Student: What is the target, and where does the binder sit?

Tutor: It is a CHRD domain-containing protein from Gluconobacter, possibly just one domain of it. The site is a face of strands bordered by loops. The complexes are computer models, so every binding outcome is a prediction rather than a measurement.

Student: The target sequence is: MRSGLLLTALAVGFATTALPASAETIHLFGAFKTEHGATSPIKGSASAMLDTTKDTLSYRYEDNGLSGPVTAAHLHGPAEGGQDAGVIAPIQGPYTTHQKGTLHLTADQVKDVQAGKTYINLHTEKYPDGEARAQLTTELTGHKHHGTD

The starting design, a 78-residue minibinder, is: MELSDENREKVEKELRRIASEGVDVDEIVRKLERFAGNWDKVDEVIRELPDVSDENRERLRRLLEFIFEDEYDRRYGQ

Structure prediction before any mutation:
């Protein structure tokens, strides 16, 4: 006879399991190069893993040969290699020559990272506008943003 | 350390991209699994890949840093 009250609301959590789409994590890499007129013998690289499900960028970098201690570091974009762009996010200190962390990005910033249009830069007292940068690229975008070998 | 299917696929794809056609990718992956956590041996495997540029060796090494950390975190919740 009666239709029961089986329409009682369920927790929203069950709706989040519908997509079988594979989580996509994308590896990005770039060597540090001098910027803003610096001539320091910079060595080292940055790499990152972009998670397009979580909208996170987990980064690591090593640096050597800067004019002094890092005073600030940032993720910047969108820009092609060699161009300046605004800050996407600060990289938290304290700074060491082996640094890692995770940044939370907007969807548009995720697209900029996927397109190889973001870079990590390092500031020092001698170069307060930035001494070195690593443009983060995938293998698909790397040859266009690194210039000629 | 046995890699998850997702992580193994990432490593296999990168090896197929950078390694010459004569390289047995499955054998290389099994060596990397066996030597995970021992960077001296992992670096030897990377160095011995024939006809790979220095940039691609470094790119592979940096990928493996993420892969091995993810496998560790899955096991120990870090």
């Amino acid at each position: 006879m009666r239709s029961g009250l089986l329409l009682t609301a369920l927790a929203v959590g069950f709706a989040t399991t519908a997509l079988p789409a594979s989580a996509e994590t994308i590896h990005l890499f770039g060597a540090f190069k001098t910027e803003h007129g610096a001539t320091s013998p910079i060595k080292g690289s940055a790499s990152a893993m972009l998670d397009t499900t979580k909208d996170t960028l987990s980064y690591r970098y090593e640096d050597n040969g800067l004019s002094g201690p890092v005073t600030a570091a940032h993720l910047h974009g969108p820009a092609e290699g060699g161009q300046d762009a605004g800050v996407i996010a600060p990289i938290q200190g304290p700074y060491t020559t082996h640094q890692k962390g995770t940044l939370h990005l907007t969807a548009d910033q995720v697209k900029d990272v996927q397109a190889g249009k973001t870079y990590i830069n390092l500031h020092t007292e001698k170069y307060p506008d930035g001494e070195a940068r690593a443009q983060l690229t995938t293998e698909l975008t790397g040859h266009k943003h690194h210039g000629t070998d | 350390m046995e890699l998850s299917d997702e992580n193994r696929e990432k490593v296999e794809k990168e090896l197929r991209r950078i390694a010459s056609e004569g390289v047995d990718v499955d054998e290389i992956v099994r060596k990397l699994e066996r030597f995970a956590g021992n960077w001296d041996k992992v670096d030897e495997v990377i160095r011995e890949l024939p006809d790979v540029s220095d940039e691609n060796r470094e790119r592979l090494r940096r990928l493996l840093e993420f892969i091995f950390e993810d496998e560790y975190d899955r096991r120990y919740g870090q």

How do they meet?

Tutor: Binder helix 4 lies across the strands, from target F29 to R60 and K100, while helix 1 touches target T25 and E139. Each trial is compared with the reference, the best design so far, and substitutions always name binder residues.

Student: What happens in the first trial, K10M/E69M?

Tutor: The modelled interaction gets much weaker, and no reliable pose emerges. In the reference, K10 hydrogen-bonds to target T25, and E69 forms salt bridges with target R60 and K100. Methionine can do neither, though the pair leaves open which loss matters.

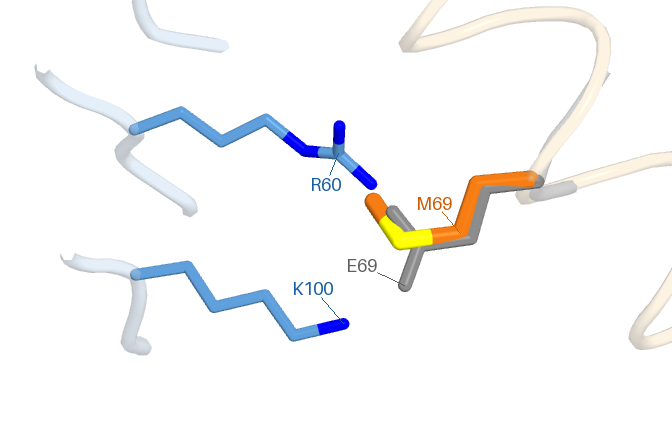
E69M overlaid on the reference pose near target R60 and K100, with the old side chain gray, the new one orange and target residues blue. Throughout, dashed lines are the polar contacts of just the one model drawn; the text follows the consensus of the predictions, so the two can differ.

Student: And L63M/F66M?

Tutor: This is predicted to destabilize the complex. M63 keeps leucine's contact with target H27. M66 still touches target S47, A48, M49 and R60, but loses the ring's contacts with H27, S58 and Y59, and the pose shifts. A flexible chain may cover this patch less well than a flat ring.

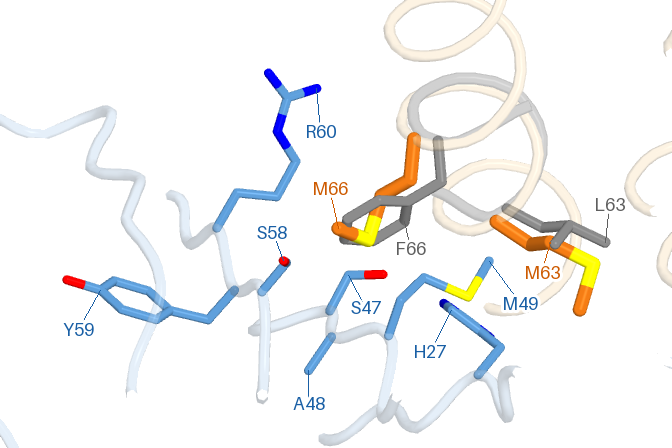
L63M/F66M with target H27, S47, M49, S58 and R60.

Student: What about E55Q/F66K?

Tutor: It is expected to be a much weaker binder, with no dependable placement. E55 normally rests against target F29. Lysine at 66 would put a positive charge into the ring's site beside target R60, a plausible but unisolated cause.

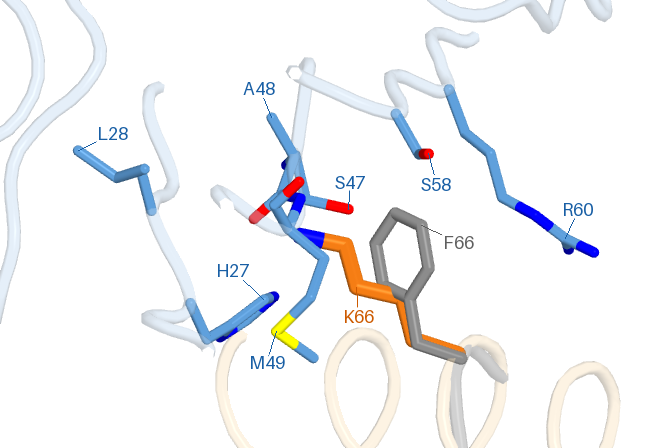
F66K overlaid on the reference pose near target H27, M49 and R60.

Student: How does R17W/F66M fare?

Tutor: The modelled interaction weakens sharply, leaving the pose uncertain. Bulky tryptophan replaces an arginine lying against target E139, and the ring at 66 goes again. This is worse than the other F66M pair, so tryptophan may add a cost.

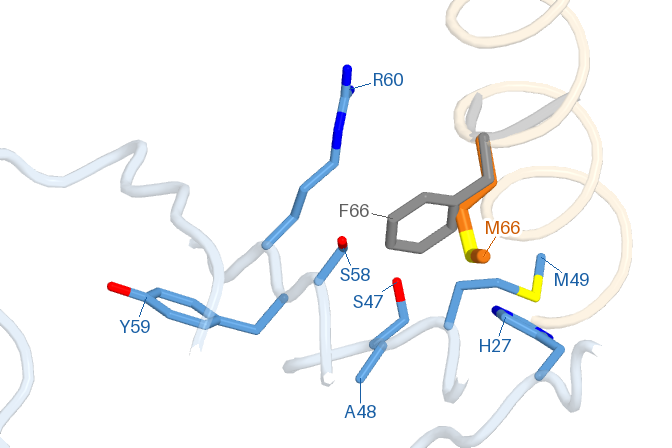
F66M overlaid on the reference pose near target S47, M49 and R60.

Student: What does N38D/E65H do?

Tutor: It is predicted to destabilize the complex greatly, and the binder finds no convincing position. N38 sits in a loop without lasting target contact, whereas E65 forms a salt bridge with target R60. That makes the histidine the likelier culprit.

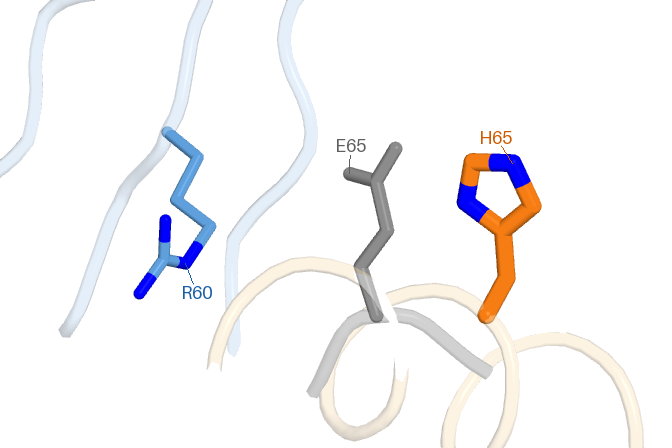
E65H beside target R60.

Student: And L63A/F66A?

Tutor: Expect a far weaker binder, without a trustworthy pose. Both large hydrophobic side chains shrink to methyl groups, presumably leaving the surface around target H27, S47 and M49 uncovered.

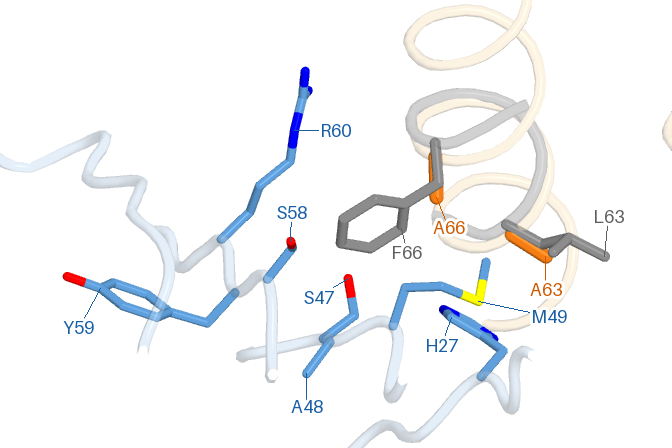
L63A/F66A overlaid on the reference pose near target H27, S47 and M49.

Student: What comes of E65D?

Tutor: The modelled interaction gets weaker. Aspartate keeps the salt bridge and packing with target R60, adds a backbone hydrogen bond to it, and is no longer close to the like charge of target E62. Those contacts don't explain the decline, but retaining the charge is evidently not enough.

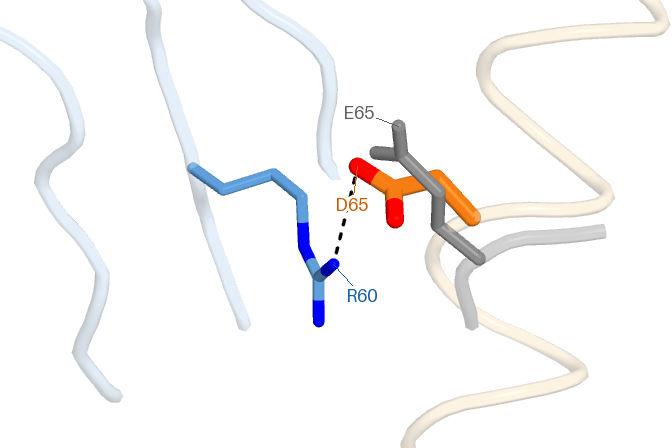
E65D beside target R60.

Student: What about L63Q?

Tutor: This alone is predicted to destabilize the complex severely, with no reliable pose. Leucine packs against target H27. Glutamine is similar in size but polar, suggesting that this spot needs a hydrophobic side chain.

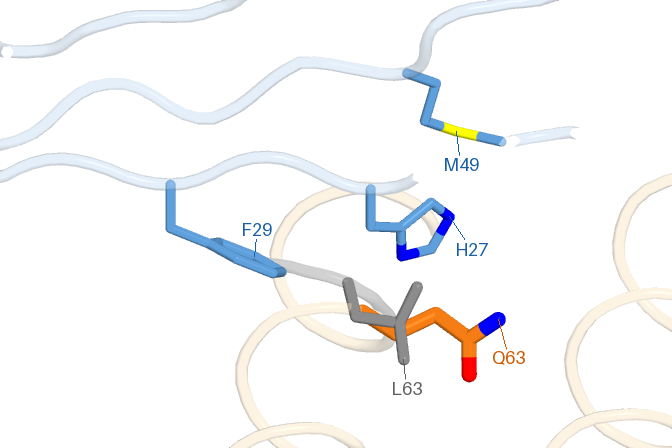
L63Q with target H27, F29 and M49.

Student: And R62M/F66Y?

Tutor: The pair is expected to bind much more weakly, and its placement is unresolved. Binder R62 lies against target F29 and S47 and forms a salt bridge with target E62, a bridge methionine cannot make. Tyrosine adds a hydroxyl to a closely packed ring. This trial cannot separate the effects.

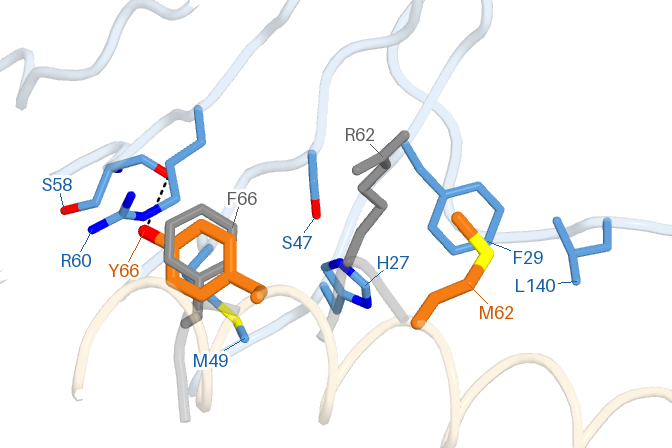
R62M/F66Y with target F29, S47, M49 and R60.

Student: What does E65H do by itself?

Tutor: The modelled interaction again gets much weaker, with no settled pose, so N38D isn't needed for that result. Mostly neutral histidine cannot replace the salt bridge to target R60. Aspartate keeps the bridge and costs less, which suggests that the charge matters.

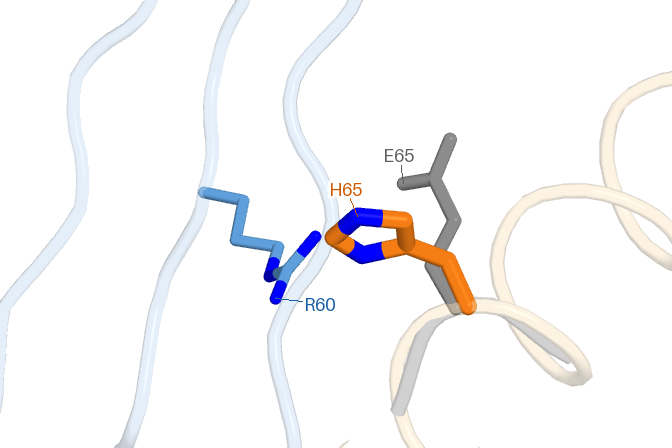
E65H overlaid on the reference pose beside target R60.

Student: How about E55T?

Tutor: A large destabilization is predicted, and the pose is in doubt. Glutamate packs against target F29. Short, polar threonine may reach that ring poorly, and it also tends to disfavor helices.

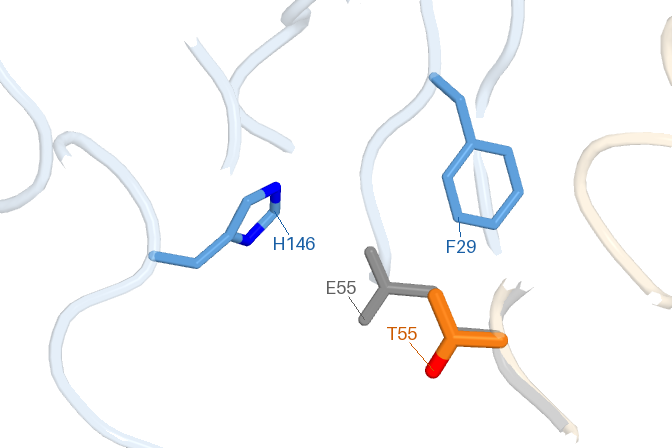
E55T overlaid on the reference pose near target F29 and H146.

Student: What happens with R17M?

Tutor: It is expected to be a stronger binder and becomes the reference. Where arginine touched target E139, methionine packs against target L140, a natural hydrophobic partner. The pose shifts, binder R59 also meets L140, and binder E14 gains a hydrogen bond to target H27. The benefit may be spread across these changes.

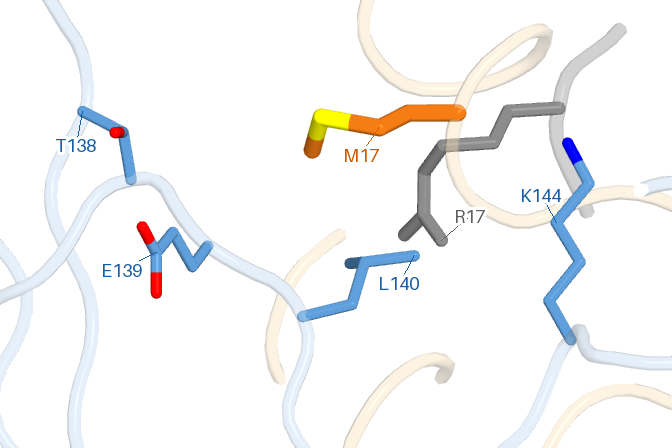
R17M with target T138, E139, L140 and K144.

Student: And E9I?

Tutor: The modelled interaction is essentially unchanged, so the reference keeps E9. Neither side chain holds a steady target contact in this comparison, so the added hydrophobic surface probably goes unused.

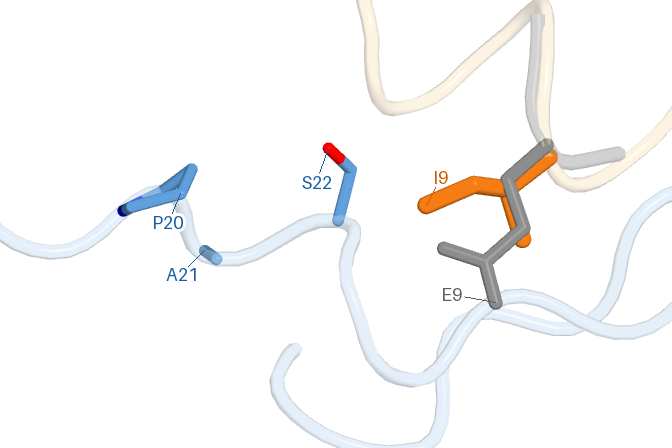
E9I near target P20, A21 and S22.

Student: What does K10L do?

Tutor: It is predicted to stabilize the complex, and it joins R17M in the reference. Lysine hydrogen-bonds to target T25 and, in the shifted pose, packs against both T25 and M49. Leucine keeps only the T25 packing, and binder F66 loses touch with target H27. The contacts don't account for the gain, though leucine may be cheaper to bury than a charge. That hydrogen bond appears dispensable, which points tentatively to E69M in the first trial.

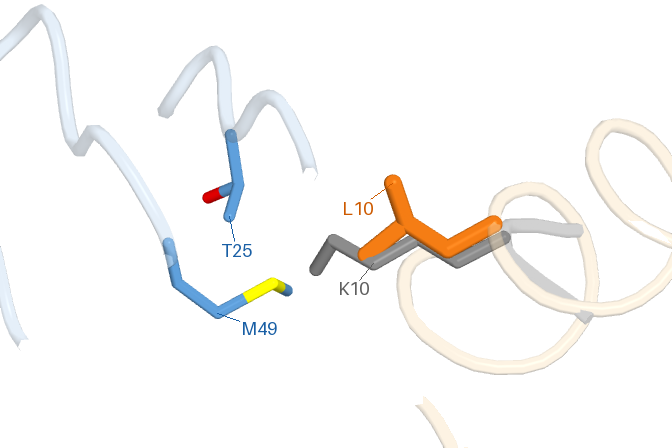
K10L with target T25 and M49.

Student: What about A19G?

Tutor: No real change in binding is predicted, and A19 stays. This loop position has no persistent target contact as either alanine or glycine.

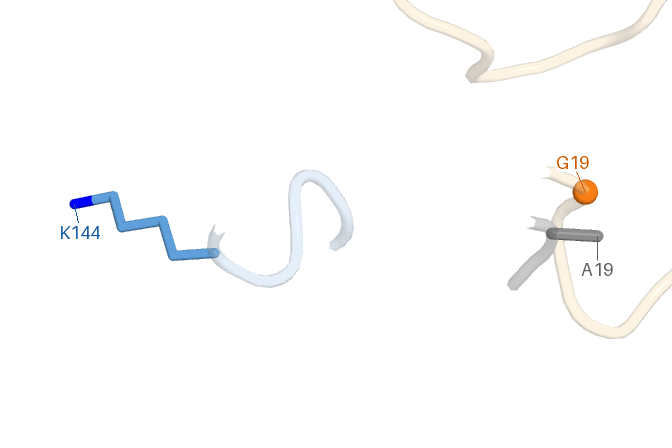
A19G near target K144.

Student: And E55I/R62M?

Tutor: The modelled interaction gets stronger, and both substitutions enter the reference. I55 gives up glutamate's hydrogen bond to target T141 but stays against target F29, perhaps covering it better than threonine could. Binder M62 loses the salt bridge to target E62, but keeps contact with F29 and S47 and spreads onto S45, A46 and R60. Broader packing may outweigh the lost polar bonds, though neither substitution can be credited alone. It also casts suspicion on F66Y in the earlier R62M pair, although the background differs.

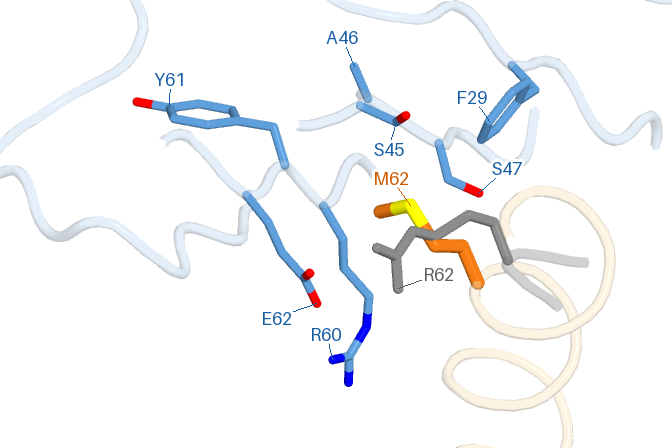
R62M with target F29, S45, A46, S47, R60 and E62.

Student: Which design is best overall?

Tutor: The one carrying K10L/R17M/E55I/R62M, which has a confidently modelled interface and is expected to be a much stronger binder than the start: MELSDENRELVEKELRMIASEGVDVDEIVRKLERFAGNWDKVDEVIRELPDVSDINRERLRMLLEFIFEDEYDRRYGQ

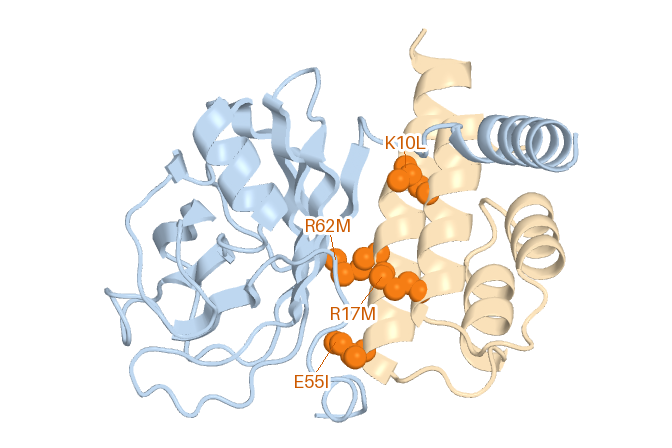
The final complex, with the target pale blue, the binder pale orange and side chains that differ from the start as orange spheres.

Student: So what does this target want from a binder?

Tutor: The predictions favor a hydrophobic center on helix 4: phenylalanine at 66 over target S47, M49 and S58, leucine at 63 against target H27, and isoleucine at 55 together with methionine at 62 around target F29. Beside it, they favor glutamate at 65 for target R60 and, less certainly, at 69 for target R60 and K100. On helix 1, they favor leucine at 10 against target T25 and methionine at 17 against target L140.

They disfavor glutamine at 63, threonine at 55, and histidine or aspartate at 65. Every design replacing F66 is also predicted to be weaker, though each carries another substitution. The changes tried at 9 and 19 offer no predicted gain.